Scientist: The target is a putative zinc-finger domain-containing protein, or possibly one domain of it: MLIRLTCKEAHKIVSEGLDRDLGMFERTRLRLHLSVCDACTNFNGQMQTIRQAMKKMQFQDSPSADN

The starting design is a 94-residue minibinder: SNLKEFFKEHKKTRELLIKAFKYIKEGKLDNLSEKEKKNLIKNFINALKNHLGFVTDEAFKEGLSIEEIKEIIKEEFGEEAGKYAIAILDSLYN

Computed backbone of the complex, before any changes:
């Protein structure tokens, strides 16, 4: 498997990372791509910001979900 | 179709964007500071624009018209979030 990602592949990995922990190789490949792609870096940061805000509001509305 | 597969592969992104839209529209942001509210709204708009760029990329590869893309977006995002996504798409096209 190539170590370098396309923007499409990076977008998919960012999306999957919203729901699960990325493996070491996936994380490394993503970081390499983000170092040279501003659009994907921005998207990743934007989605992480949104996720953290949604987590904060979810904790206020109900007890923390088990897992 | 390539676009339908794209939406399946990015289900979590779509779900999170729809969730954020709902909270923003309904004003249910009391747990956030004013700075956090502005940051959420800014990041939501920019993330949606970025995501829609990939949506249109995939749709154009399979030859869909802009009108067909808009119908699929409405179907996948739902009526309210879909209308907003379509408005964003129109601004990107301009």
């Amino acid at each position: 498997m190539l170590i370098r990602l396309t923007c499409k592949e990076a977008h998919k990995i960012v999306s999957e990372g919203l729901d699960r922990d990325l493996g070491m190789f996936e994380r490394t490949r993503l970081r390499l791509h983000l170092s040279v792609c501003d659009a994907c870096t921005n998207f990743n940061g934007q989605m992480q910001t949104i996720r953290q805000a949604m987590k904060k509001m979810q904790f206020q509305d109900s007890p923390s979900a088990d897992n | 179709s390539n676009l339908k597969e794209f939406f399946k592969e990015h289900k979590k992104t779509r779900e999170l964007l729809i969730k954020a839209f709902k909270y923003i529209k309904e004003g249910k942001l009391d747990n956030l500071s004013e700075k956090e509210k502005k940051n959420l709204i800014k990041n939501f708009i920019n993330a949606l624009k970025n995501h829609l760029g990939f949506v249109t990329d995939e749709a154009f590869k399979e030859g869909l018209s802009i009108e067909e893309i808009k119908e699929i977006i409405k179907e996948e995002f739902g009526e309210e979030a879909g209308k907003y996504a379509i408005a964003i798409l129109d601004s990107l096209y301009n």

How does it sit?

Colleague: The structures and binding outcomes here are all computed, not measured. The binder's first two helices and their connecting loop lie against the target's helices. Its Leu16 and Leu40 meet a hydrophobic stretch around target Ile50 and Met54, with polar contacts on either side.

Scientist: Each edit goes onto the best design so far, the working design. Binder Glu36 forms a salt bridge with target Lys56, and Asn46 rests against target Gln46. Would E36D/N46E change binding?

Colleague: Essentially no, by prediction, so the starting design stays. Glu46 still meets Gln46, while the shorter Asp36 loses the bridge, which may therefore be dispensable.

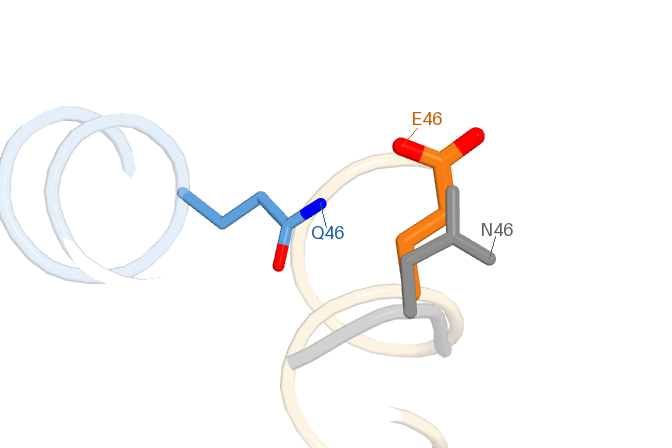
N46E beside target Gln46, with the old side chain gray, the new one orange and target residues blue. Each close-up shows one of several predicted models, with close polar atoms joined by dashes; the text follows the consensus of the predictions, so the two can differ.

Scientist: Binder Thr13 hydrogen-bonds to target Ser15 and touches Phe43 and Met47; binder Asn43 meets target Gln46 and Thr49. Is T13F/N43L an improvement?

Colleague: No, it's a large predicted step backward, with no reliable bound structure. Both edits remove polar groups, and phenylalanine may crowd the site, but their effects can't be separated.

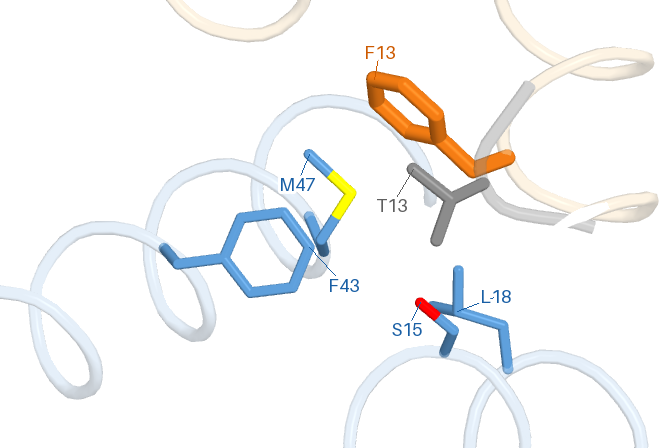
T13F with target Ser15, Leu18, Phe43 and Met47.

Scientist: In the binder's loop, Lys28 grazes target Met57 and Asn31 contacts target Gln60. How would you categorise K28E/N31D?

Colleague: Affinity-neutral in the model, so it isn't kept. Glu28 remains marginal, and Asp31 touches both target residues. This edge seems to tolerate negative charge.

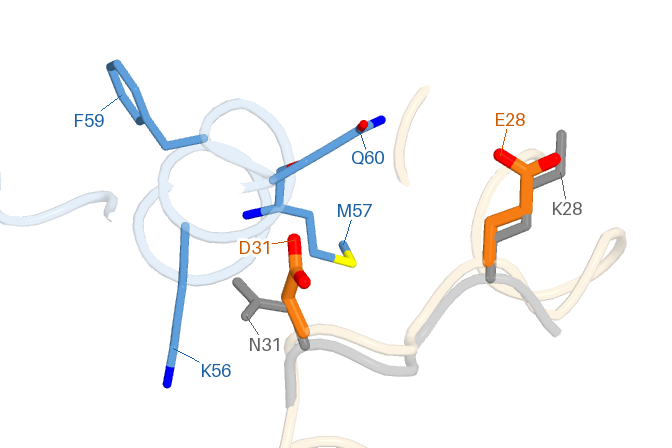
N31D/K28E with target Lys56, Met57, Phe59 and Gln60.

Scientist: Binder Lys12 touches target Leu18 and pairs with Asp19. Binder Lys19 lies on target Met54, and Ala47 meets target Phe43 and hydrogen-bonds through its backbone to Gln46. How does K12H/K19L/A47G change affinity?

Colleague: It's predicted to raise it, and this becomes the working design. His12 gives up the salt bridge but lies against target Ser15, Leu18 and Asp19. Leu19 stays on Met54, and Gly47 makes only glancing contact. Leucine plausibly suits methionine better than charged lysine does, though no single edit can take the credit.

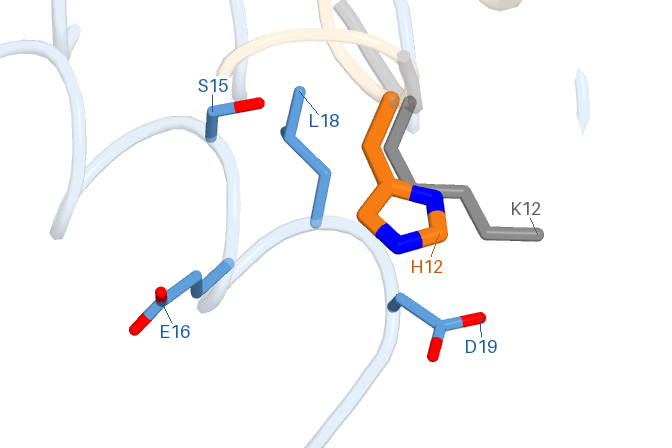
K12H with target Ser15, Glu16, Leu18 and Asp19.

Scientist: Binder Glu36 still pairs with target Lys56, and Leu40 nestles against target Ile50, Ala53 and Met54. Would E36D/L40W bind any differently?

Colleague: Yes, more weakly in the prediction, so it's dropped. The bridge goes, while Trp40 adds target Met57 and a hydrogen bond to Ile50's backbone. Binder Leu17 and Asn31 lose contacts. Since E36D was tolerated earlier, I suspect tryptophan's bulk disturbs the fit.

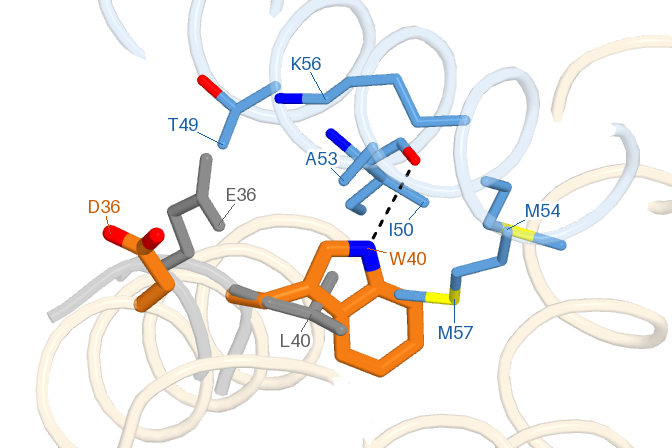
L40W/E36D with target Thr49, Ile50, Ala53, Met54, Lys56 and Met57.

Scientist: Binder Asn43 and Asn46 both touch target Gln46, and Asn43 also reaches Thr49. Does N43Q/N46H improve on the working design?

Colleague: No, it's computed to be on par, and isn't adopted. Both replacements keep the same partners, perhaps because this polar patch has room for other polar side chains.

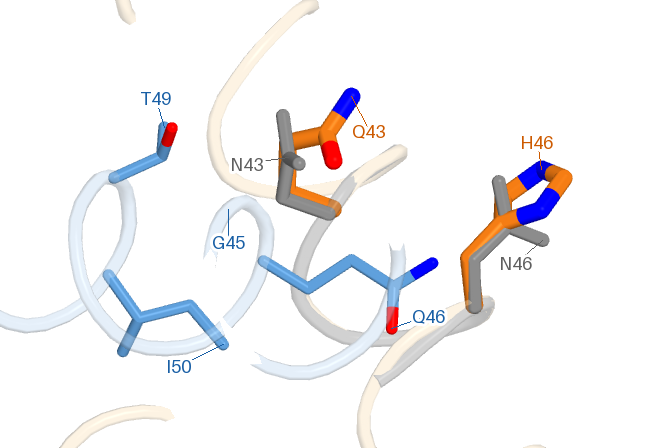
N43Q/N46H with target Gly45, Gln46, Thr49 and Ile50.

Scientist: Binder His12 contacts target Ser15, Leu18 and Asp19, and Leu17 touches target Met47. Binder Asn50 rests on target Phe43, hydrogen-bonding to Gln46 and Ala39's backbone. Which category fits H12K/L17F/N50G?

Colleague: Affinity-reducing, as modelled, so it's set aside. Lys12 restores the salt bridge and Phe17 adds target Ile50, but Gly50 has no lasting contact. Losing asparagine's interactions, with a helix-loosening glycine in its place, may outweigh those gains.

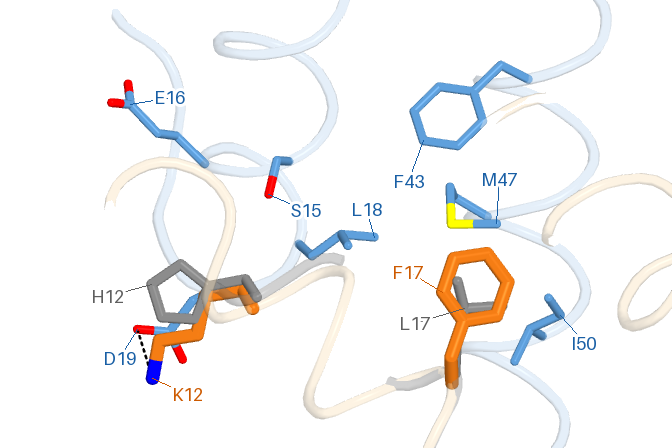
H12K/L17F with target Ser15, Glu16, Leu18, Asp19, Phe43, Met47 and Ile50.

Scientist: Binder Thr13 bonds to target Ser15, Asn39 skims target Thr49, and Asn50 has those same contacts around target Phe43. What does T13Q/N39S/N50W do to affinity?

Colleague: It probably lowers it sharply: the prediction gives no dependable complex. Two side chains beside Phe43 grow at once, so crowding is plausible.

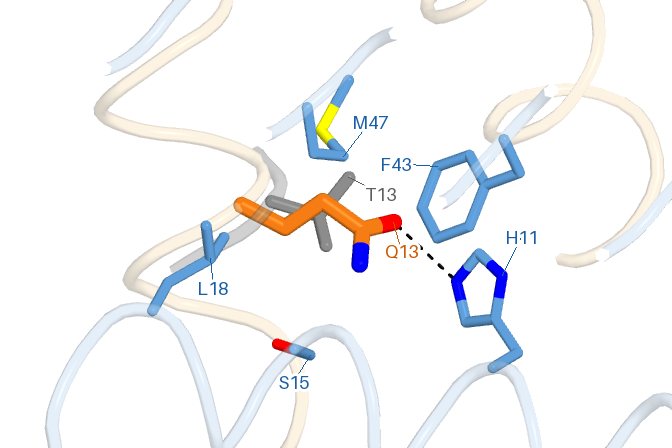
T13Q with target His11, Ser15, Leu18, Phe43 and Met47.

Scientist: Binder Asp30, in the loop, brushes target Met57, while Ile69, in the third helix, has no steady contact. Would D30N/I69V alter binding?

Colleague: Yes, it's predicted to bind more strongly and becomes the working design. Neither new residue holds onto the target, so direct contacts don't explain it. Elsewhere, binder His12 gains a backbone hydrogen bond to target Ser15, and Asn31 bonds to target Lys56's backbone, while other bonds disappear. The effect may be indirect.

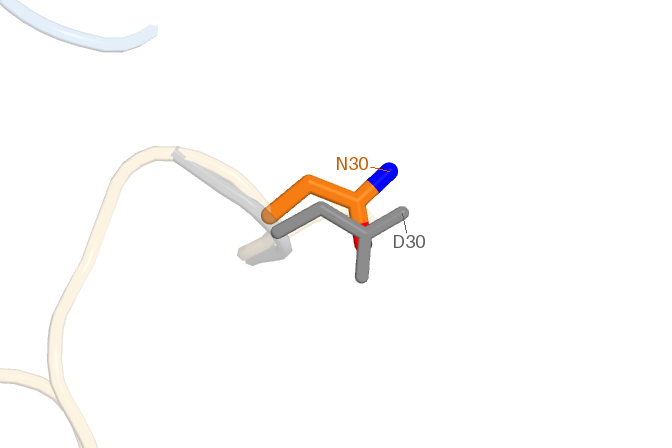
D30N, with no target residue near enough to draw.

Scientist: Binder Glu9 grazes target Lys12, Ser15 and Glu16. Binder Thr13 bonds to target Ser15 and touches Phe43, and Leu64 has no regular partner. Is E9D/T13A/L64D an improvement?

Colleague: No, it's a predicted step backward. Asp9 meets target Lys12, and Asp64 stays out of contact. Ala13 keeps the backbone bond to Ser15 but loses the side-chain bond and Phe43, which may be the cost.

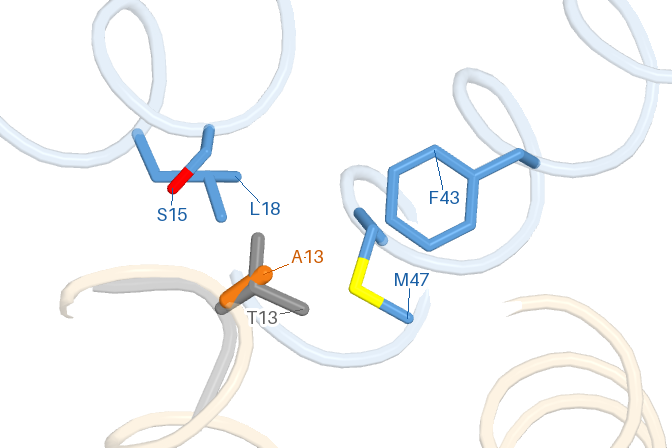
T13A with target Ser15, Leu18, Phe43 and Met47.

Scientist: Binder His51 only just reaches target Phe43. With Glu9 and Thr13 placed as before, how would you classify E9D/T13A/H51M?

Colleague: Affinity-reducing by prediction, so the working design stands. Met51 settles against Phe43 and Asp9 against target Lys12, but Ala13 again lacks the hydroxyl for Ser15. That fits a role for threonine, although both designs also share E9D.

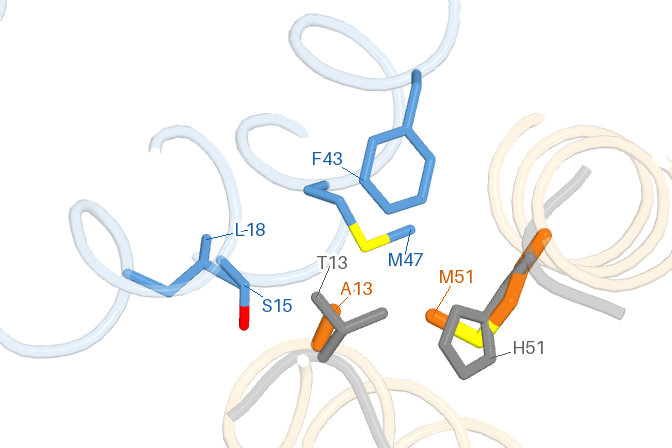
T13A/H51M with target Ser15, Leu18, Phe43 and Met47.

Scientist: Binder His51 skims target Phe43, and Tyr93, in the fourth helix, makes no stable contact. How does H51M/Y93F affect affinity?

Colleague: The model says it probably lowers it. Met51 reaches Phe43 and Phe93 stays clear, but binder Thr13 loses its side-chain bond to target Ser15, and Glu58 its bridge to target Lys8. Methionine may shift its neighbours, so the previous loss needn't come from T13A alone.

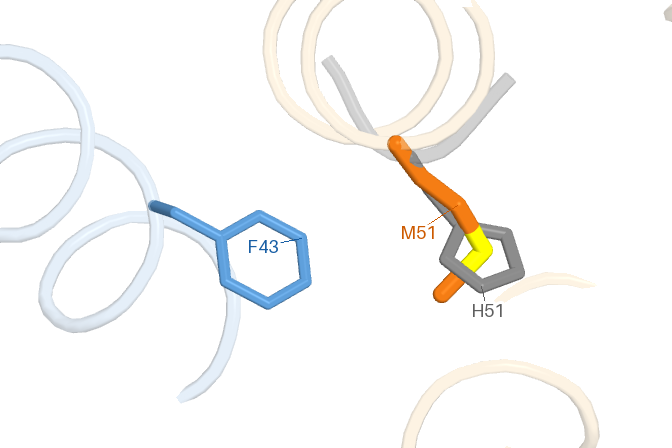
H51M beside target Phe43.

Scientist: Binder Leu16 sits among target Leu18, Met47, Ile50, Arg51 and Met54. Binder Leu17 brushes target Met47 and Ile50, and Asn50 rests on target Phe43. Would L16F/L17I/N50L bind differently?

Colleague: Yes, far more weakly by prediction, with no convincing placement. A ring may not fit leucine's enclosed site, though the other edits could contribute.

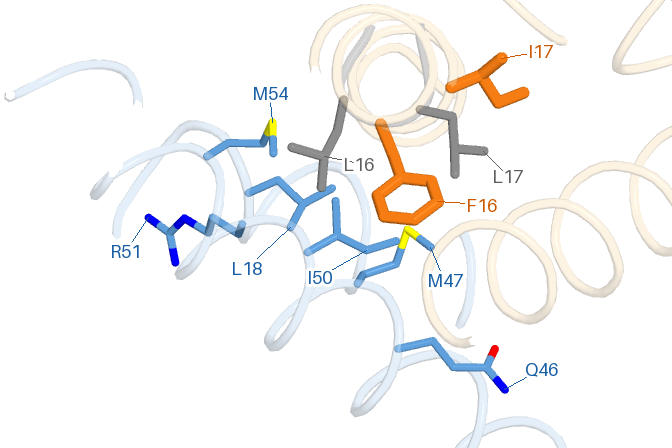
L16F/L17I laid onto the working design's pose, with target Leu18, Gln46, Met47, Ile50, Arg51 and Met54.

Scientist: Binder Asn43 meets target Gln46 and Thr49, and Asn50 meets target Phe43. Is N43D/N50K an improvement?

Colleague: No, the computed result is a major setback, without a trustworthy complex. Both positions become charged, perhaps at a cost in shedding water as the surfaces meet.

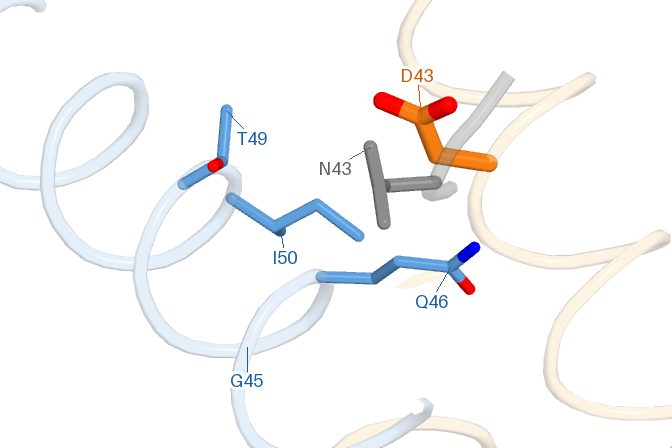
N43D with target Gly45, Gln46, Thr49 and Ile50.

Scientist: Binder Ala20 touches target Met54, and Asn50 lies on target Phe43. Where do you place A20I/N50D?

Colleague: It's predicted to be affinity-reducing. Ile20 adds target Ile50, but binder Leu16 loses target Met47, and Asp50 only grazes target Asn42, Phe43 and Gln46. Either extra bulk or charge beside an aromatic ring could be responsible.

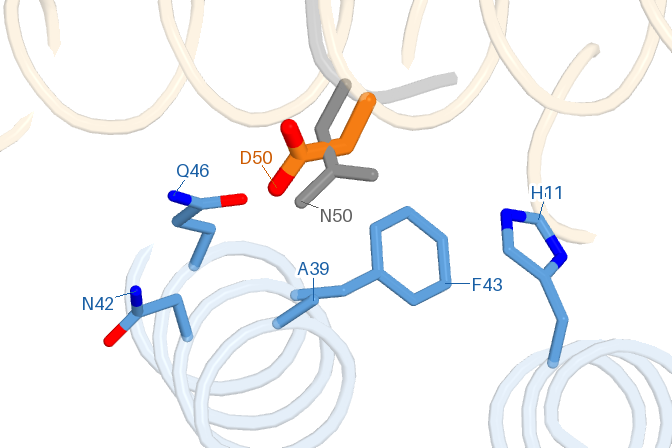
N50D with target His11, Ala39, Asn42, Phe43 and Gln46.

Scientist: Binder Thr13 contacts target Ser15 and Phe43, and Leu32 lies against target Lys56 and Met57. How does T13Q/L32M change affinity?

Colleague: It's expected to lower it greatly. Gln13 still touches Ser15 and Phe43, but trades the Ser15 hydrogen bonds for one to target His11's backbone. Met32 keeps only Met57. Glutamine's length may spoil the fit, though it is never tested alone.

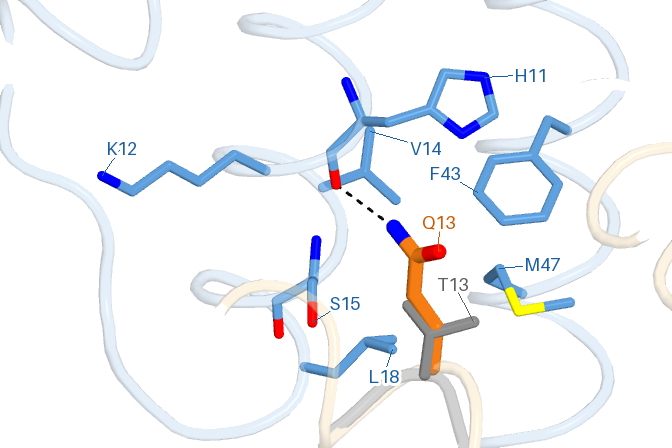
T13Q with target His11, Lys12, Val14, Ser15, Leu18, Phe43 and Met47.

Scientist: Which design is best overall?

Colleague: The one carrying K12H/K19L/A47G and D30N/I69V, with a confidently modelled interface and better predicted binding than the start: SNLKEFFKEHKHTRELLILAFKYIKEGKLNNLSEKEKKNLIKNFINGLKNHLGFVTDEAFKEGLSIEEVKEIIKEEFGEEAGKYAIAILDSLYN

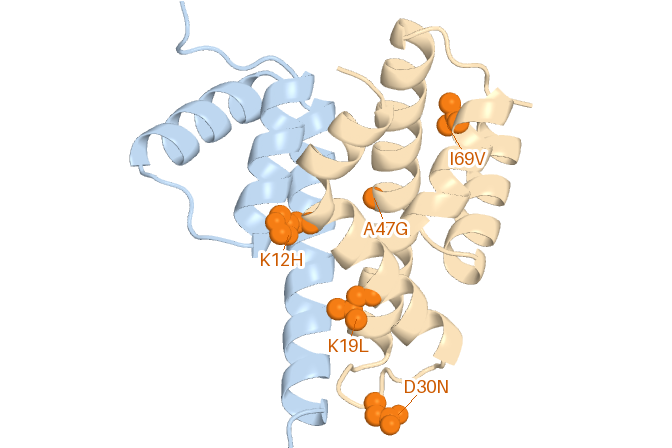
The final complex, with the target pale blue, the binder pale orange and side chains differing from the start as orange spheres.

Scientist: What does this target want from a binder?

Colleague: The predictions favor a snug hydrophobic centre, with binder Leu16, Leu19, Ala20 and Leu40 around target Met54, and Tyr23 and Leu32 on target Met57. Designs enlarging position 16, 20 or 40 fare worse, even with added contacts.

They also favor compact, neutral polar residues at binder positions 13 and 50: threonine bonding to target Ser15, and asparagine against target Phe43. Every design replacing either loses ground, though always alongside other edits. So do both designs with Met51.

The edges look more forgiving. Binder position 43 accepts glutamine, position 46 takes glutamate or histidine, and the best design does without the salt bridge at position 12. Avoid crowding the centre or putting charge beside target Phe43.